# Design review: a minibinder for a DUF2384 domain-containing protein

The site on this target, a DUF2384 domain-containing protein, poses a mixed chemical problem. Bulky aromatic side chains lie beside glycine-containing loops with exposed backbone, so a binder must cover nonpolar surface without stranding polar groups that would otherwise bond to water. All effects on binding described here, like the structures behind them, are computed rather than measured.

Target sequence: MASPAQRGTPTGGNTALRETDVGFRAALNIASQWGLTDDQLSVLLGGVGRSTVARWKSQLAHNGAIQAAFGPDTLDRVSYLLGIFKALRILFPDKAQADAWVKKPNTGPGFDGRSALQRMLDGRMDDLRYVRVYLDGWRGW

Starting binder, 86 residues: MDKKLLKKAEKYVKSDKSIIVKSEKEFLKLSIEDKALFLAKPFGSEPEIAVEIAEKGTPKQLKKGYRTYLLLVLMSNKKAYKKLKQ

Structure prediction before any mutation:
């Protein structure tokens, strides 16, 4: 393919659209591995709406790209989700155990008997950040 | 790994009990058992990790576990944080 010289410049538009497609594909892969519904993914992305998630999936499948640009909040949420996913795969040698962890009940502080997924579904950025910090605490072991 | 300790940790994480440790120095002086129980609360879905750290952790790893627990408590439960520091 030809070089993306002009498309790669930091003018915002094309870079944001590429980040959006890459970010959404990552979010879909994570959702698949964790067994999430479109409603649940919608919440994790900042409450974008189940119908919006479905529409983006269709656009990606048929056009190879979605007709939207993620704002900073949604991109940050994707970044947290990817960081959580990667941290789990590093922490747990068994991929099935790593992918199952978000649904396991956890009695620790900030979960109080709920799973990490249940906390993340409260929908705040801080809920994603908390899970990321929690997992980062283990990685030095 | 001590399987009796793991069972204690599994039971402990489901309980309302909390080990109160007011400093890193106090934490480092705890028995292996009490270190495992203390660390098992923040890692409640995976108490075997807490037991392994308590049994085999270097002082650096143990200090990291303590500091991580305090950070998590502060971020999510101011009441529990004050109790740990009082």

At the start, binder Phe43 in helix 3 rests against target Tyr134 and Trp138. In the following loop, binder Glu46 forms a salt bridge with target Lys104. Helix 4 brings binder Ile49 and Ile53 to target Trp138 and Trp141, respectively, while helix 5 covers target Pro109 and the stretch from Tyr130 to Trp141.

Every change is to the binder. Each mutant is built on and compared with the current lead, initially the starting design.

## 1. Pro42Gly + Ile53Phe

Pro42Gly + Ile53Phe is predicted to bind better. In helix 3, glycine gives up the proline's packing against target Pro109, and the backbone hydrogen bond to target Tyr134 passes to binder Phe43. In helix 4, Phe53 meets target Trp138, whereas isoleucine met Trp141. Binder Ile49 also reaches target Phe92, although hydrogen bonds to target Trp101 and Thr107 disappear. Aromatic packing may outweigh these losses, but neither change is isolated. Both are carried forward.

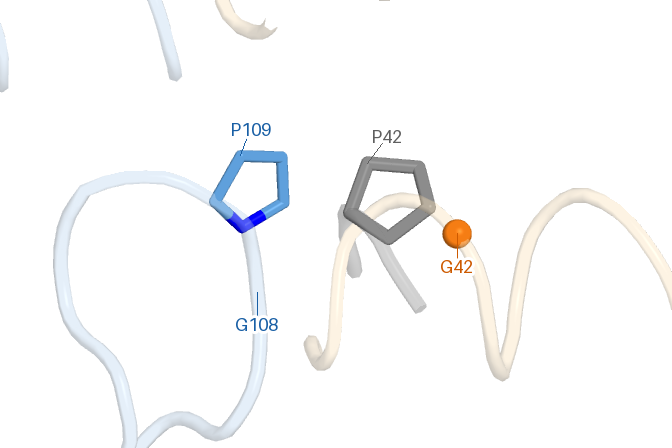
Pro42Gly beside target Gly108 and Pro109, with the old side chain in gray, the new residue in orange and the target's residues in blue. Dashes in these pictures mark polar contacts in a single prediction; the text counts only contacts that most of the models share.

## 2. Phe43Ile + Leu72Asp

With Phe43Ile + Leu72Asp, predicted affinity decreases sharply. The mutant cannot be placed reliably on the target, so its contacts are unknown. In the current lead, Phe43 lies against target Tyr134 and Trp138, and Leu72 in helix 5 covers target Tyr130, Val133 and Tyr134. Removing a ring and burying a carboxylate could each disrupt this nonpolar patch. Neither change is kept.

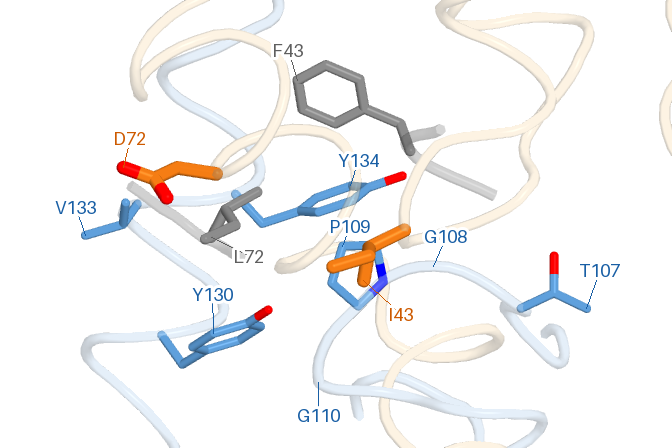
Phe43Ile + Leu72Asp laid onto the earlier design's pose, with target Pro109, Tyr130, Val133 and Tyr134.

## 3. Lys64Val + Met75Asp

Lys64Val + Met75Asp is predicted to bind far worse and is discarded. No dependable model of the complex emerges. Both positions belong to helix 5, where Lys64 hydrogen-bonds to the backbone of target Arg139 and Met75 leans on target Tyr130. Aspartate is short, charged and a poor helix former, so it seems an unsuitable substitute for methionine against a ring, though the valine may contribute.

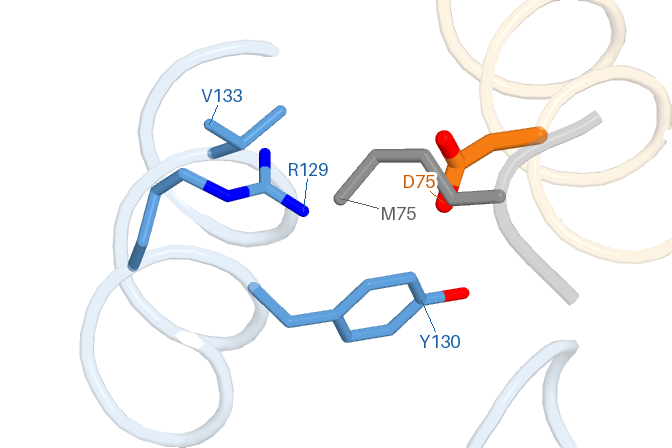
Met75Asp with target Arg129, Tyr130 and Val133.

## 4. Glu48Tyr + Lys64Tyr

Predicted affinity decreases for Glu48Tyr + Lys64Tyr, and the current lead stands. Glu48 in helix 4 has no lasting partner, whereas Tyr48 contacts target Phe92 and hydrogen-bonds to Gln97. Binder Tyr64 trades the bond to target Arg139 for one to the Gly137 backbone and lies against Gly137, Gly140 and Trp141. Elsewhere, binder Ser45 loses its contact with target Trp138, as does binder Leu72 with target Val133. These mixed gains and losses do not clearly explain the result.

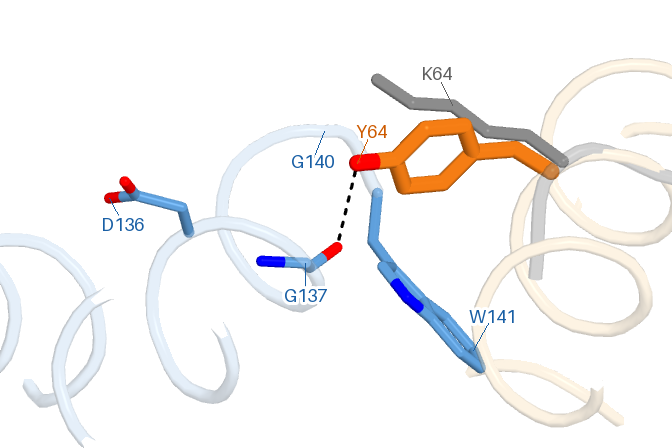
Lys64Tyr, with the old binder laid onto the new pose, near target Asp136, Gly137, Gly140 and Trp141.

## 5. Phe53Val + Ser76Phe

Phe53Val + Ser76Phe brings a large decrease in predicted affinity and leaves the binding mode uncertain. In the current lead, Phe53 meets target Trp138, while Ser76 in helix 5 sits against target Pro109 and hydrogen-bonds to Tyr130 and the Gly110 backbone. Valine may be too short to reach the tryptophan, and a phenyl ring cannot replace serine's hydroxyl and may crowd the target loop. The pair is dropped.

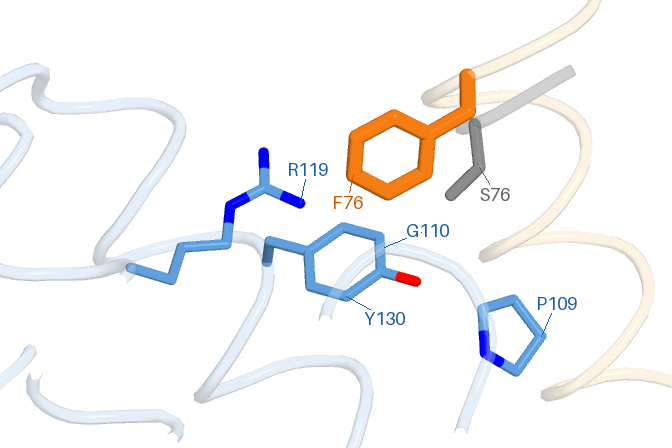
Ser76Phe among target Pro109, Gly110, Arg119 and Tyr130.

## 6. Leu39Glu + Phe53Ile

The Leu39Glu + Phe53Ile mutant is predicted to bind much worse and is set aside, with no trustworthy bound structure. Leu39 in helix 3 only grazes target Trp138, against which binder Phe53 rests. Because the starting design accommodates Ile53, suspicion falls more on the glutamate, which could put charge near the tryptophan or unsettle the binder's own fold. This remains an inference.

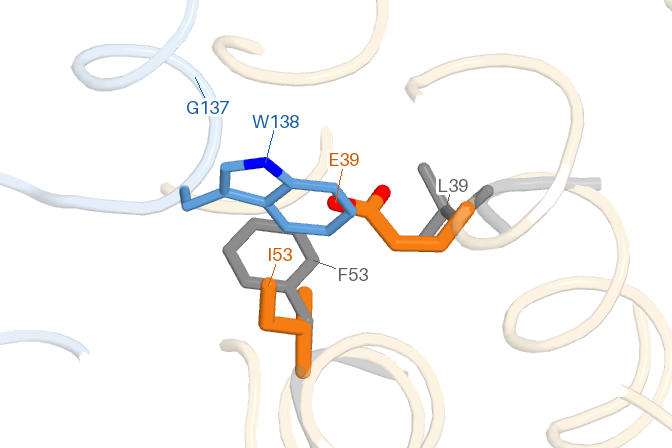
Leu39Glu + Phe53Ile laid onto the earlier design's pose, beside target Gly137 and Trp138.

## 7. Gly44His + Val73Ile

For Gly44His + Val73Ile, predicted affinity decreases steeply, and neither change is retained. The mutant's position on the target is unresolved. In the current lead, loop residue Gly44 skims target Asn106, Thr107, Gly108 and Tyr134, and Val73 in helix 5 contacts target Pro109. Both changes add bulk along the same target loop, which may have little room for it.

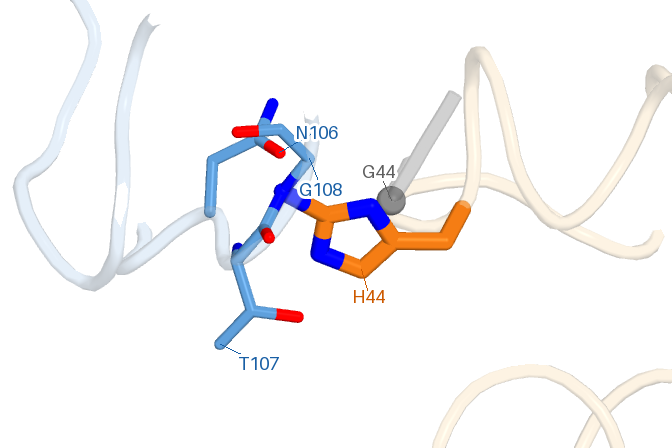
Gly44His next to target Asn106, Thr107 and Gly108.

## 8. Gly44Ser

Gly44Ser alone is predicted to bind worse, so glycine stays. Where glycine makes only glancing contact, serine hydrogen-bonds to target Asn106, Thr107 and the Gly108 backbone. Neighboring binder Ser45 gains a bond to target Trp101 but leaves Trp138. The new bonds may not repay the cost of displacing water, or the loop may need a backbone shape that glycine adopts more easily. Extra hydrogen bonds do not guarantee higher predicted affinity.

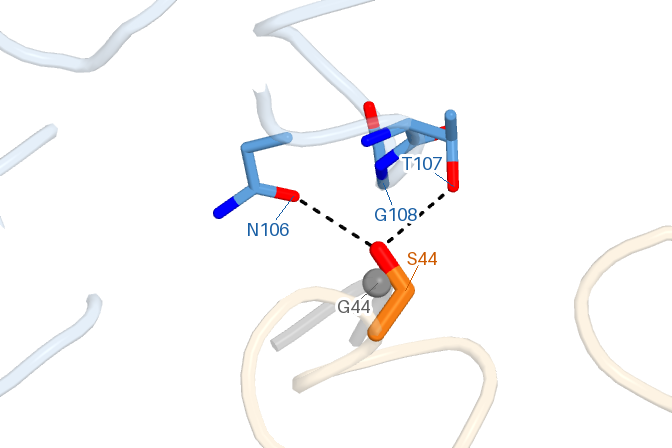
Gly44Ser with target Asn106, Thr107 and Gly108.

## 9. Ala50Thr + Lys64Ala

Ala50Thr + Lys64Ala leaves predicted affinity about the same and is not adopted. In helix 4, Thr50 makes fuller contact with target Trp138 than alanine does, but binder Ser45 and Ile49 lose theirs. Ala64 gives up the bond to target Arg139, while binder Phe43 gains contacts with target Phe92 and Asn106. Either the lysine's bond is worth little or the gains offset its loss.

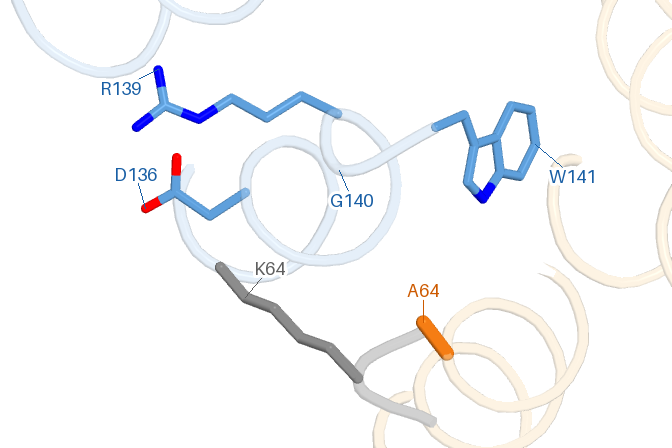
Lys64Ala near target Asp136, Arg139, Gly140 and Trp141.

## 10. Glu48Gly + Ala50Lys

Glu48Gly + Ala50Lys is predicted to bind far worse, yielding no reliable complex, and the current lead is unchanged. Glu48 has no steady target contact to lose, and Ala50 just brushes target Trp138. Glycine may destabilize helix 4, while lysine may force a long, charged side chain into a tight space beside the tryptophan. The two effects cannot be separated here.

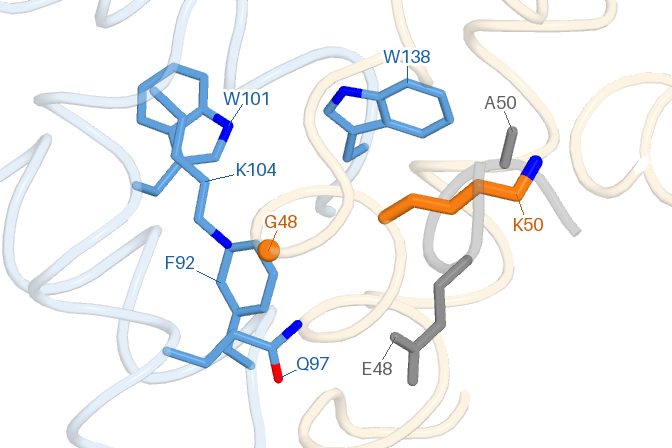
Glu48Gly + Ala50Lys laid onto the earlier design's pose, with target Phe92, Gln97, Trp101, Lys104 and Trp138.

## 11. Glu46Leu + Ile49Trp

With Glu46Leu + Ile49Trp, predicted affinity decreases greatly, and the mutant is rejected. Its contacts cannot be assigned. In the current lead, Glu46 touches target Phe92 and pairs with Lys104, while binder Ile49 fits against target Phe92 and Trp138. Leucine removes the salt bridge, and tryptophan may be too large for the isoleucine's space. Simply adding nonpolar bulk does not appear to suit this aromatic patch.

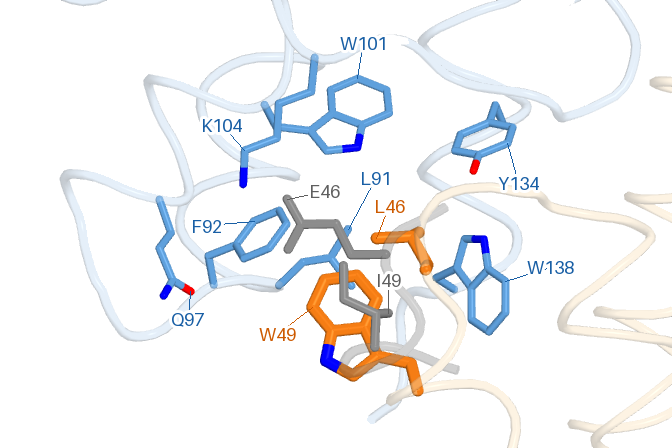
Glu46Leu + Ile49Trp among target Leu91, Phe92, Trp101, Lys104 and Trp138.

## 12. Ala40Val + Glu46Pro

With Ala40Val + Glu46Pro, predicted affinity increases, and both changes enter the current lead. Pro46 forfeits the salt bridge to target Lys104 but keeps contact with Phe92 and adds Trp138. Val40 in helix 3 lightly touches target Thr107, where alanine had no steady contact, and binder Leu72 now reaches target Pro109. Proline may stiffen the loop while offering the rings a compact nonpolar surface, although the valine's share is unknown.

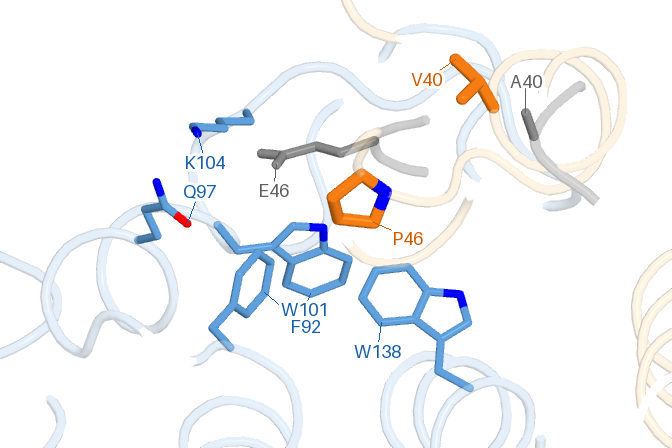
Ala40Val + Glu46Pro with target Phe92, Gln97, Trp101, Lys104 and Trp138.

## 13. Pro46Leu + Gln61Arg

Pro46Leu + Gln61Arg is predicted to bind much worse and is not kept. No credible bound arrangement is found. The changes replace Pro46, which lies against target Phe92 and Trp138, and Gln61 in helix 5, which lies against target Trp141. Leucine may loosen the loop, and arginine adds length and charge beside a tryptophan. Leu46 again accompanies a large predicted loss, but again with a second change.

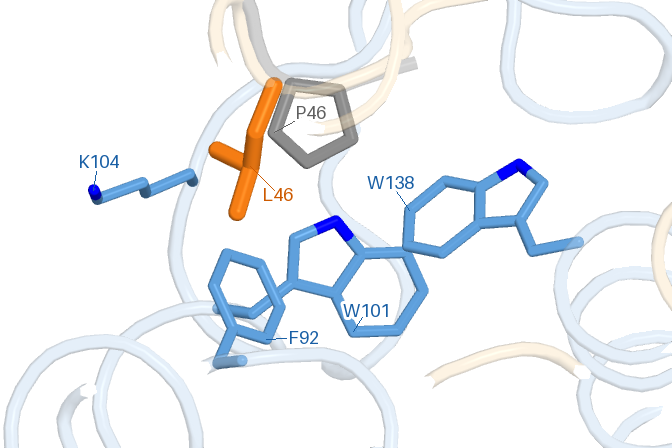
Pro46Leu laid onto the earlier design's pose, near target Phe92, Trp101, Lys104 and Trp138.

## 14. Gly44Tyr + Phe53Leu

Gly44Tyr + Phe53Leu sharply decreases predicted affinity and is discarded, its placement too uncertain to interpret. In the current lead, the Gly44 backbone hydrogen-bonds to target Tyr134, and binder Phe53 now rests on target Trp141. Tyrosine probably strains or crowds a loop where even serine is disfavored, and losing the ring at position 53 may add to the cost.

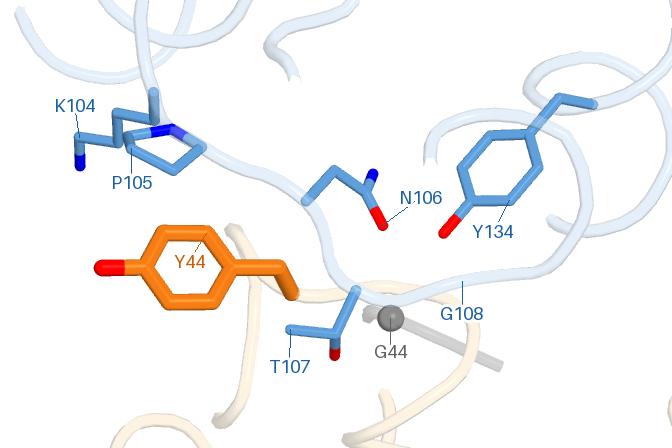
Gly44Tyr beside target Lys104 through Gly108 and Tyr134.

## 15. Gly65Leu

Gly65Leu is predicted to bind better and becomes the current lead. Glycine at this helix 5 position scarcely reaches target Trp141, whereas leucine settles against Trp138. Binder Phe53 regains contact with that tryptophan as binder Pro46 loses it, and binder Lys64 bonds to the backbone of target Asp136 and Arg139. This single change earns the credit, probably by filling a nonpolar gap and by favoring a helix more than glycine does.

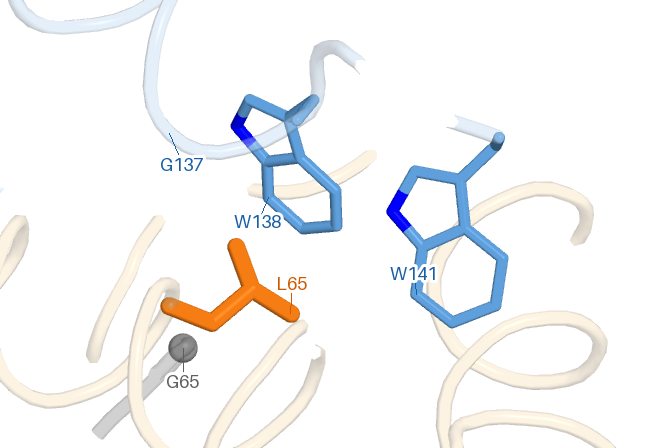
Gly65Leu with target Gly137, Trp138 and Trp141.

## 16. Leu28Glu

Leu28Glu is predicted to bind about equally well, and leucine is retained. Neither side chain at this helix 2 position makes sustained contact with the target. That separation from the interface probably explains why a new charge is tolerated here.

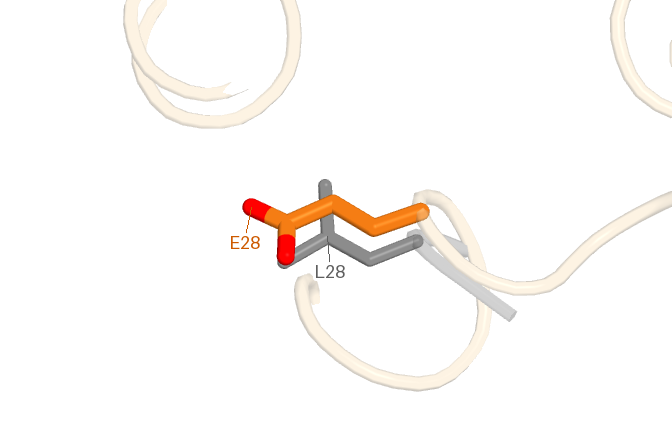
Leu28Glu, with no target residue close enough to be drawn.

## 17. Lys41Leu + Ile49Arg

For Lys41Leu + Ile49Arg, predicted affinity decreases greatly, so the pair is dropped. The complex cannot be modelled with confidence. In the current lead, Lys41 in helix 3 bonds to target Thr107 through its backbone, which leucine could in principle also do. Binder Ile49 nestles among target Leu91, Phe92 and Trp138. Burying arginine's charge in that nonpolar cluster is the likelier problem, though it is not tested alone.

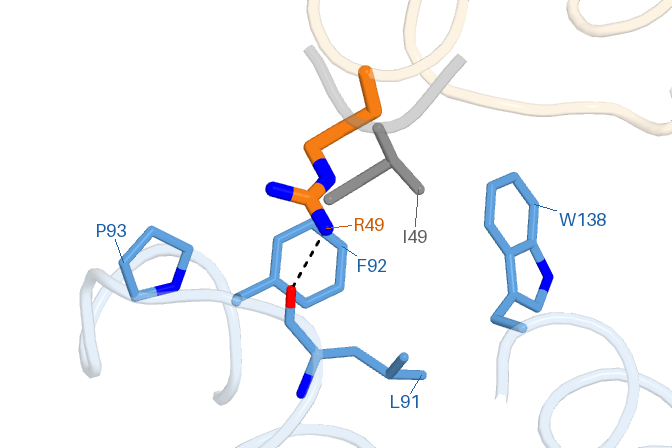
Ile49Arg near target Leu91, Phe92, Pro93 and Trp138.

## 18. Ser45Met + Phe53Ile

Ser45Met + Phe53Ile is predicted to bind worse, and the current lead holds. In the loop, methionine contacts target Trp138 as serine does. Ile53, however, loses the phenylalanine's contacts with target Trp138 and Trp141. Binder Leu65 also parts from target Trp138, and binder Lys64 loses its bonds to the target backbone. The pattern suggests that the Phe53 ring supports neighboring contacts, although an effect of methionine cannot be excluded.

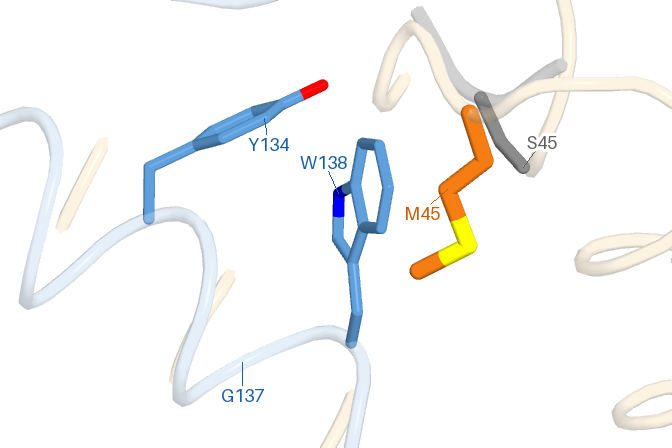
Ser45Met with target Tyr134, Gly137 and Trp138.

## 19. Pro46Ile + Ile49Leu

With Pro46Ile + Ile49Leu, predicted affinity decreases, and neither change is carried forward. Ile46 preserves the proline's contact with target Phe92. Binder Leu49 keeps target Trp138 but no longer reaches Leu91 or Phe92. Leucine and isoleucine are the same size, so branching may matter at position 49; the loss of proline's rigidity could also contribute.

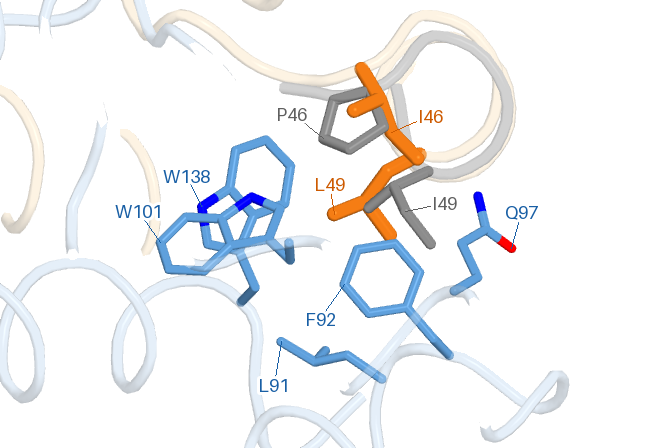
Pro46Ile + Ile49Leu among target Leu91, Phe92, Gln97, Trp101 and Trp138.

## The resulting design

The best design overall is mutant 15, which carries Ala40Val + Pro42Gly + Glu46Pro + Ile53Phe + Gly65Leu. It is predicted to bind far better than the starting design, and its interface is modelled with confidence.

Final sequence: MDKKLLKKAEKYVKSDKSIIVKSEKEFLKLSIEDKALFLVKGFGSPPEIAVEFAEKGTPKQLKKLYRTYLLLVLMSNKKAYKKLKQ

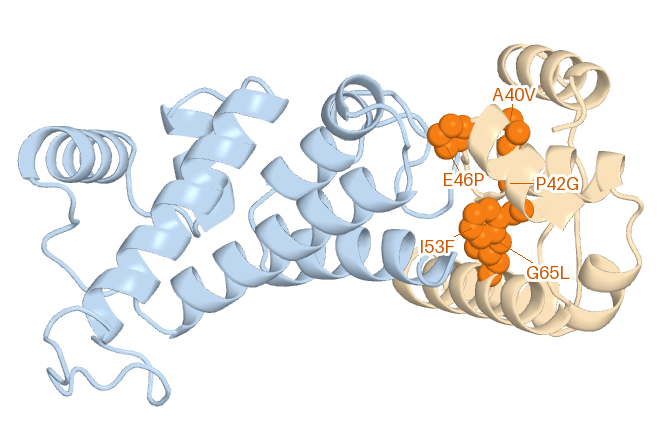
The whole final complex, with the target in pale blue, the binder in pale orange and the side chains that differ from the start as orange spheres.

## What this target wants from a binder

The predictions favor closely fitted nonpolar side chains around target Trp138. Binder Phe43 and Phe53 supply rings that also reach target Tyr134 and Trp141, respectively, and the branched Ile49 extends to target Leu91 and Phe92. Leucine at binder position 65 has the clearest support, as the only improvement made by a single change. Farther along helix 5, nonpolar Leu72, Val73 and Met75 and the small Ser76 cover the surface around target Pro109 and Tyr130.

In the binder loop, the predictions favor glycine at 44 and proline at 46, the latter introduced together with Val40. The salt bridge to target Lys104 appears dispensable, and extra hydrogen bonds from position 44 bring no predicted benefit.

The changes to avoid are new charges at binder positions 39, 49, 50, 72 and 75, large rings at 44, 49 and 76, and smaller aliphatic replacements for Phe43 or Phe53. These warnings come from paired changes, so each is provisional. Overall, the predictions favor filling the gaps beside the target's aromatic rings while keeping the binder loop compact and new charge away from the nonpolar interface.